Biochemist: The target is CheW, a bacterial chemotaxis protein, here from a Chloroflexota bacterium, and the binder is a 92-residue miniprotein.

Target sequence: MVEIETTSLLLCRLADEPHALLMSDVREVIRWRVPTPIPGSPETILGVIHHRGVVLPVVDLRPLLGLDTPPPKRSTRLLIVEHGGLEAALVSDAVVDIVEIEQSAVEPVPASLAAAQARFLAGLVYWAEQPVALLTLATLFAALTVDHAAG

Starting binder: NLEKGKKIVKELLKKKLKKKGKKVSGKSLNELFKEMGKSEFLKNAKEVLKEVEDEDAKKILKIILAILGPKEDPNEKFDFKEAIKKIKELNQ

A model of the two together, with the target as the first chain:
């Protein structure tokens, strides 16, 4: 018997743009907390927080994705994510829903979309007939290279 | 308390630089970083870490080195995954 493979996605917004993460990458969703800035950090690392006895980097992917970076508001969340034993807190402007999709519904990023931001995407998923950019920690950790912090 | 640690690290760095005869005017760690540049900042942060007793200040210095320290070449690109790995190692 062949089972249909499904996966759970966390639907969120980065700025006003729909994105998704694998629920298997997400450990917890918490309210926004002001990170402690660390001097010389790249734009993608807003600082660090203490969470459940550990220090986590607070990571903002919005500039890498070519998105606006609105200030935190009541809908702003930190997504506590983990992959391969590595943890971080991702900035999200809102958490929208948790959905189940067939694994085959994940489409690769089209080769015709050669924008620099496309390299950070693991795929596209259509939800309510709208394209939703899929971010996975595996792809993000593999792809992420930033210049050293500007002093 | 991370903010307390940052204040202590700032004062220790200013003291170290004053002993070396260098003028420092920065009022925050970020201002000191901008004044010194990455290489000099990391060099002095490593030196202060060897001397510091305050646990909050130690933690701040270790976080700084985890995020910035593995790449001492100022032109070398930031390795995000390595920084996260080093931060995880601090949590043991």
């Amino acid at each position: 018997m062949v089972e249909i493979e499904t996966t759970s996605l966390l639907l969120c917004r980065l700025a006003d743009e729909p994105h998704a993460l694998l629920m298997s990458d997400v450990r917890e969703v918490i309210r926004w907390r002001v990170p402690t800035p660390i001097p010389g950090s790249p734009e993608t690392i807003l600082g660090v927080i203490h969470h459940r006895g550990v220090v986590l980097p607070v990571v903002d992917l919005r500039p890498l994705l070519g998105l606006d970076t609105p200030p935190p508001k009541r809908s702003t969340r930190l997504l506590i994510v983990e992959h391969g034993g590595l943890e971080a807190a991702l900035v999200s402007d809102a958490v929208v829903d948790i959905v189940e999709i067939e694994q085959s519904a994940v489409e690769p990023v089209p080769a015709s979309l050669a924008a620099a931001q496309a390299r950070f995407l693991a795929g596209l998923v259509y939800w309510a007939e709208q394209p939703v950019a899929l971010l996975t920690l595996a792809t993000l950790f593999a792809a992420l290279t930033v210049d050293h912090a500007a002093g | 308390n991370l903010e307390k640690g940052k204040k202590i690290v700032k004062e220790l760095l200013k003291k170290k630089l004053k002993k070396k005869g260098k003028k420092v005017s920065g009022k925050s760690l970020n201002e000191l970083f901008k004044e010194m540049g990455k290489s000099e900042f990391l060099k002095n942060a490593k030196e202060v870490l060897k001397e510091v007793e305050d646990e909050d200040a130690k933690k701040i210095l270790k976080i700084i080195l985890a995020i910035l320290g593995p790449k001492e070449d100022p032109n070398e690109k930031f390795d995000f995954k390595e920084a996260i790995k080093k931060i995880k190692e601090l949590n043991q």

Where do they meet?

Structural biologist: On a largely nonpolar target surface: the loop from T36 to I45, strand residues including V48, V55, P57 and L86, and a helix bearing F141 and L144. The structures and binding effects that follow may be plausible, but they are computed, not measured.

Biochemist: The first step makes K81I and I84L in binder helix 5, where both original residues touch target L86 and F141. What happens?

Structural biologist: Predicted affinity increases, making this the best design so far. I81 keeps F141, while L84 keeps both partners and adds target P57. Losing a charge and reshaping a hydrocarbon side chain probably suit this greasy patch, though their contributions can't be separated.

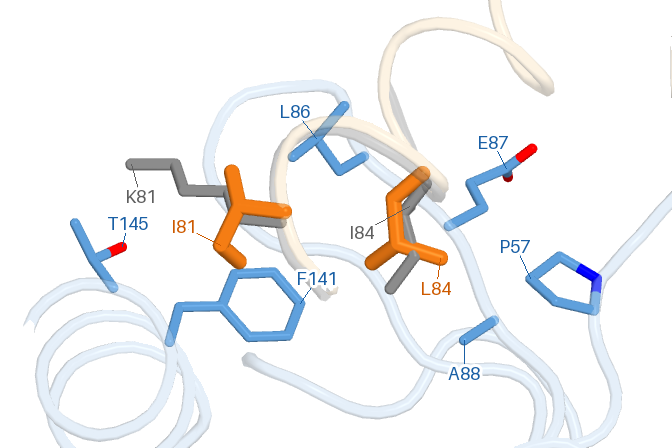
K81I and I84L near target P57, L86 and F141, with old side chains gray, new ones orange and target residues blue. Dashes in these pictures mark polar contacts in a single prediction; a bond that most other predictions lack is treated as absent in the text.

Biochemist: And L2Q, L68K and F80H? The old side chains meet target T36, G40, and the I45/V59/L144 cluster, respectively.

Structural biologist: The variant ranks far worse and is dropped. It has no reliable placement, so new contacts are unknown, but making three nonpolar contact residues polar is a plausible cause.

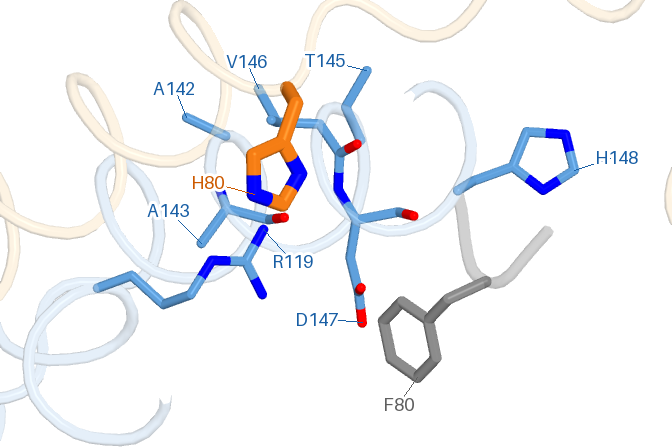
F80H overlaid on the earlier design's pose, with target residues including A142, T145 and H148.

Biochemist: What about I81V and N91M? I81 touches target F141; N91 lies against target V54 and V55, hydrogen-bonding to V55's backbone.

Structural biologist: They are predicted to impair binding greatly, again leaving the pose uncertain. Valine is shorter, and methionine lacks asparagine's hydrogen-bonding amide; either could matter.

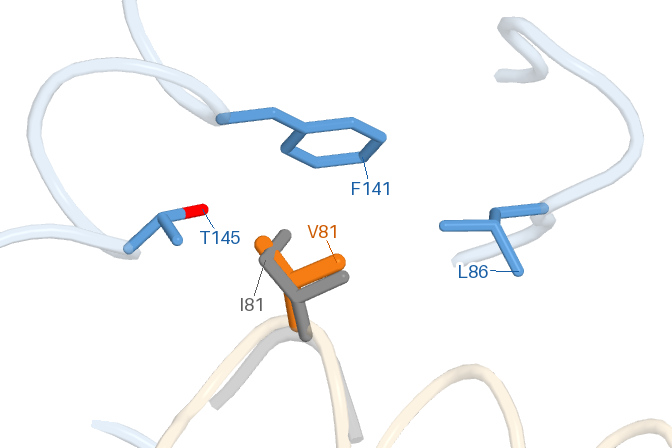
I81V beside target L86, F141 and T145.

Biochemist: Suppose we take I81E and L84A, at the positions covering target F141, P57 and L86?

Structural biologist: That is predicted to bind worse. E81 reaches target L86 and F141, but A84 retains only L86. Alanine probably leaves the patch underfilled, while glutamate brings charge to a nonpolar surface.

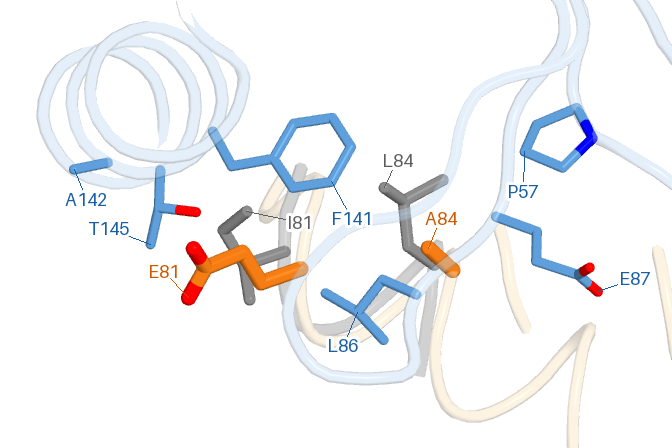
I81E and L84A near target P57, L86 and F141.

Biochemist: Next come E3S and K85F. Binder E3 grazes target T36, and binder K85 rests on target L86.

Structural biologist: This step ranks below the best design so far. S3 has no lasting contact, F85 still meets only L86, and binder F33 loses target P39. The ring finds no new partner, though the contacts don't clearly explain the decline.

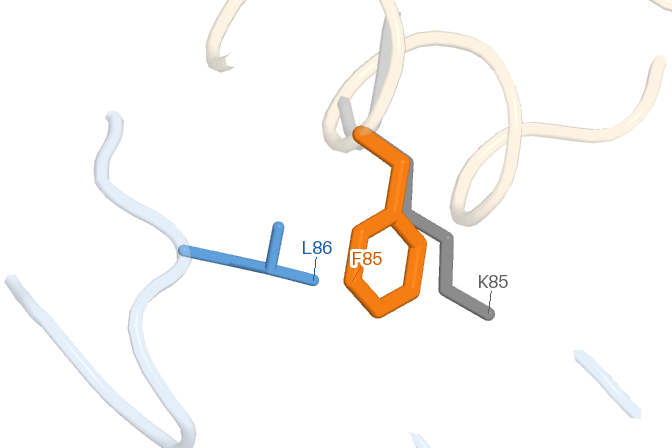
K85F beside target L86.

Biochemist: How about E31D, I60Y and L61A, where none of the old residues consistently touches the target?

Structural biologist: They are expected to help, and all are carried forward. Y60 lies against target T36 and I38 and hydrogen-bonds to P37's backbone, a bond binder K6 gives up. Binder L2 and E3 also gain contacts. Tyrosine, offering both a ring and a hydroxyl, is the likeliest contributor because D31 and A61 stay off the interface, but it isn't tested alone.

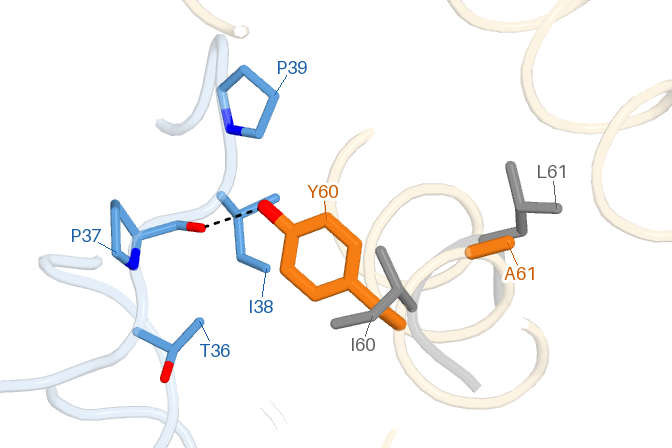
I60Y and L61A with target T36, P37, I38 and P39.

Biochemist: Then N30K, A45V and K86R? Binder N30 brushes target P39 and G40; the other two make no regular contact.

Structural biologist: The result ranks better and becomes the best design so far. K30 only skims P39, and binder V45 and R86 remain off the target. Binder I64 regains P39, lost in the previous step, but other contacts disappear. Any benefit may be indirect, through the binder's own fold.

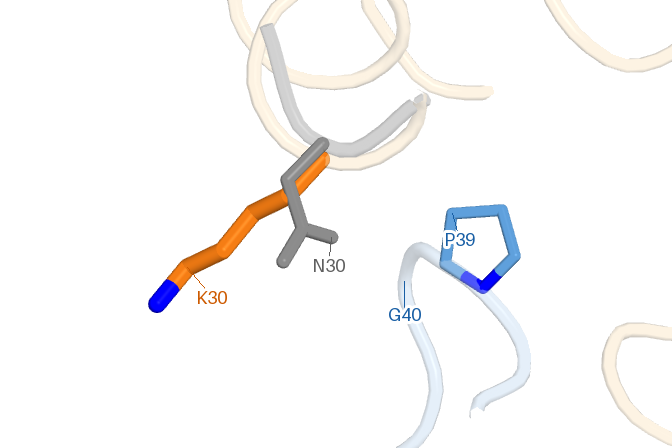
N30K near target P39 and G40.

Biochemist: Consider F33H, F80I and N91I. F33 covers target P39 and G40, F80 meets target I45, V59, F141 and L144, and N91 holds target V54 and V55.

Structural biologist: Predicted affinity decreases sharply. H33 keeps its partners, but I80 loses F141, and I91 loses its contacts, backbone hydrogen bond included. Position 80 may need a large nonpolar ring, and position 91 a polar group.

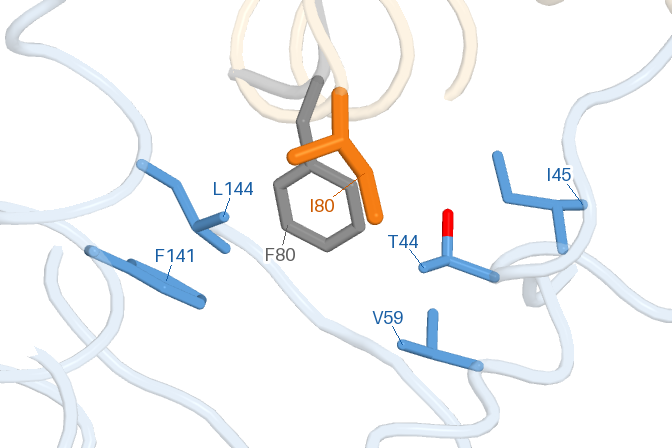
F80I among target I45, V59, F141 and L144.

Biochemist: What do K6I, K30Y and F78L do? K6 touches target T36 and P37, K30 skims target P39, and F78, in a binder loop, covers target P42 and I45.

Structural biologist: The design is predicted to bind much worse. Y30 settles against P39, but I6 keeps only T36, L78 loses steady contact, and binder E3's hydrogen bond to T36 goes. Leucine may lack the reach and flat face that let phenylalanine lie on proline.

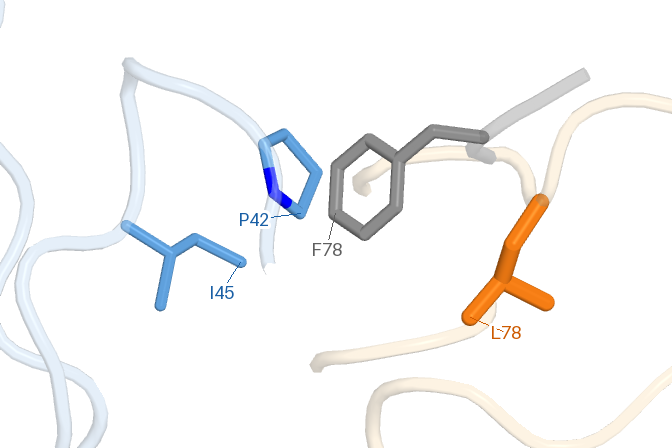
F78L near target P42 and I45.

Biochemist: And F80A, I81K and N91S? These affect F80's nonpolar cluster, I81's contacts with target F141 and T145, and N91's hold on the target strand.

Structural biologist: They are expected to hurt considerably. A80 keeps only target L144, and K81 just grazes target L86 and F141. S91 preserves the bond to V55's backbone, so lost nonpolar contact seems the likelier cause.

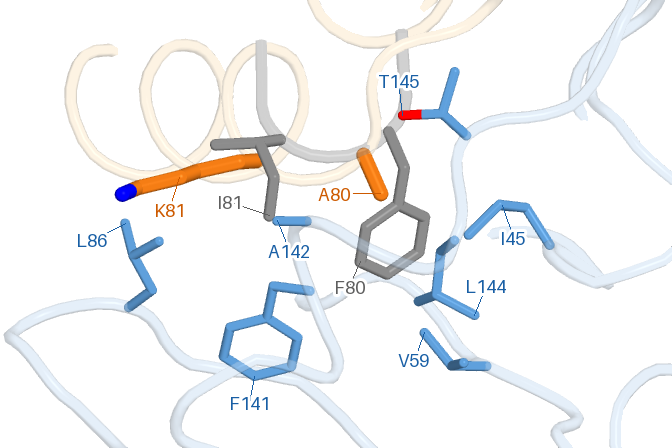
F80A and I81K with target I45, V59, F141, L144 and T145.

Biochemist: Take L2F, I87R and K88M. Binder L2 meets target T36, I49 and H50, I87 meets target V55, and K88 meets target G85 and L86.

Structural biologist: This ranks far worse, with no dependable bound arrangement. Arginine's charge beside valine or the added bulk at position 2 could be responsible, but no contacts are available to check.

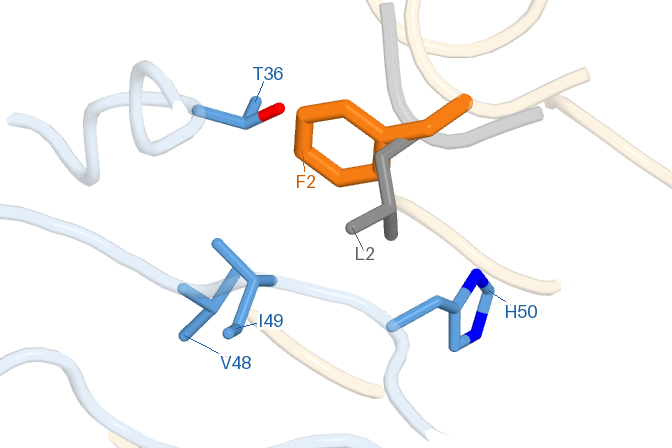
L2F overlaid on the earlier design's pose, with target T36, V48, I49 and H50.

Biochemist: What of L29E and L84Y, replacing leucines that touch target P39 and target P57, L86 and F141, respectively?

Structural biologist: Predicted affinity decreases. E29 still meets P39, now placing charge against proline. Y84 trades target F141 for E87, suggesting that tyrosine fits this space less well than leucine.

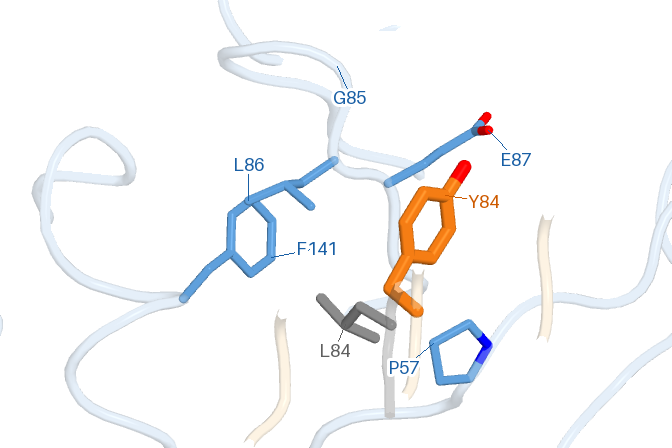
L84Y among target P57, L86, E87 and F141.

Biochemist: Now K6S, F41Y and I67E. Binder K6 touches target T36 and P37, F41 touches target P39, and I67 sits against target I38 and I45.

Structural biologist: The combination is predicted to impair binding severely. Y41 keeps P39, but S6 hardly reaches T36 and E67 has no stable contact. A carboxylate is costly to bury between isoleucines, which may explain much of the loss.

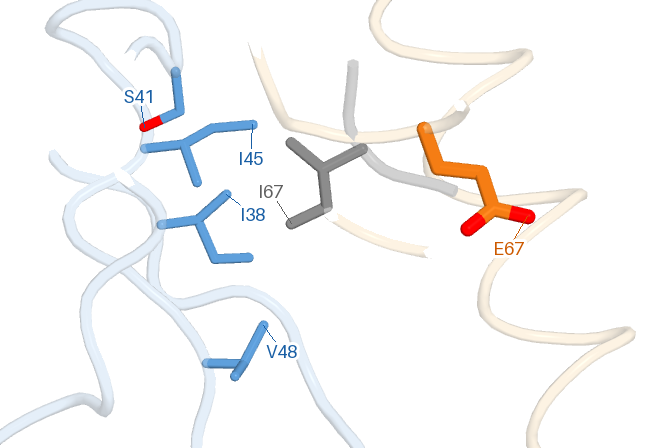
I67E near target I38, S41, I45 and V48.

Biochemist: How do I63V, K77I and F78I fare? I63 touches target I38, V48 and V55, K77 has no regular partner, and F78 covers target P42 and I45.

Structural biologist: They rank well below the best design so far. V63 retains its partners and I77 finds none, while I78 only brushes P42. As with leucine there, losing the aromatic ring is a likely culprit.

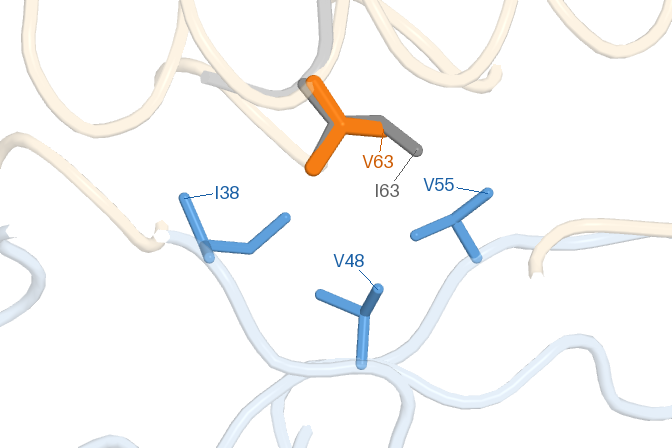
I63V with target I38, V48 and V55.

Biochemist: And I67N, L68I and I87L, where the old residues meet target I38 and I45, G40, and V55, respectively?

Structural biologist: Predicted affinity falls steeply. N67 keeps I38 and hydrogen-bonds to target S41, but loses I45. I68 stays on G40, and binder L87 swaps V55 for P57. The new bond apparently can't offset the lost nonpolar contacts.

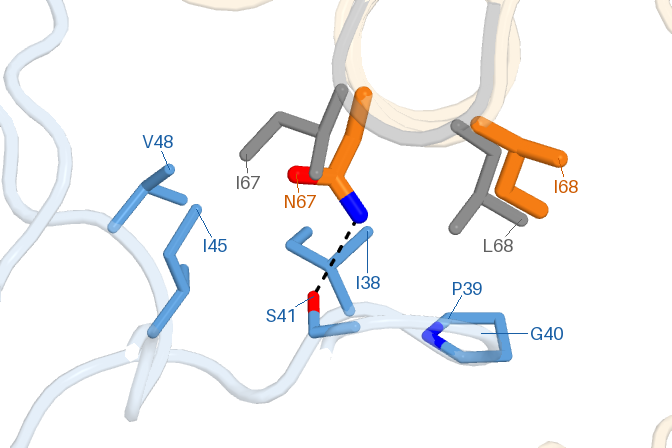
I67N and L68I with target I38, G40, S41 and I45.

Biochemist: Which design is best overall?

Structural biologist: The one from the seventh step, carrying N30K, E31D, A45V, I60Y, L61A, K81I, I84L and K86R. It ranks far better than the start, with a confidently predicted interface.

Final binder: NLEKGKKIVKELLKKKLKKKGKKVSGKSLKDLFKEMGKSEFLKNVKEVLKEVEDEDAKKYAKIILAILGPKEDPNEKFDFIEALKRIKELNQ

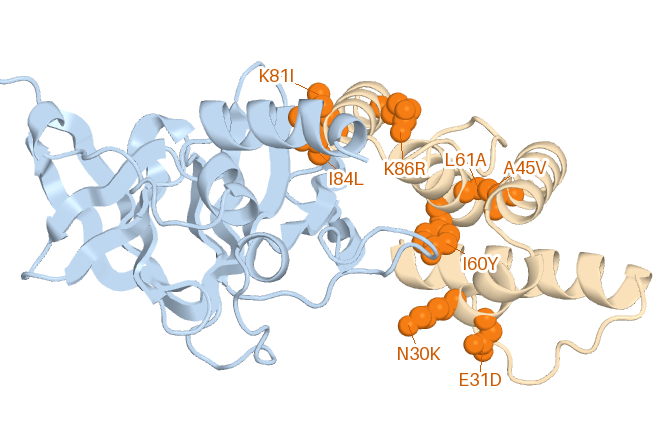
The final complex, with the target pale blue, the binder pale orange and side chains that differ from the start as orange spheres.

Biochemist: So what does this target want?

Structural biologist: The predictions favor broad nonpolar coverage with a few hydrogen bonds, though substitutions always come in groups, so individual preferences are inferred.

Around the target's T36–I45 loop, they favor binder L29, F33 and F41 against P39, aliphatic side chains at 63, 64, 67 and 68, and phenylalanine at 78. Binder Y60 adds both surface contact and a bond to target P37's backbone, with L2, E3 and K6 gathered at target T36.

In binder helix 5, they favor phenylalanine at 80, isoleucine at 81 and leucine at 84 around target F141, then I87 and a hydrogen-bonding N91 at target V55.

They disfavor replacing the rings at binder 78 or 80, polar side chains at 67, either alanine or tyrosine at 84, and new charges against the target's nonpolar patches.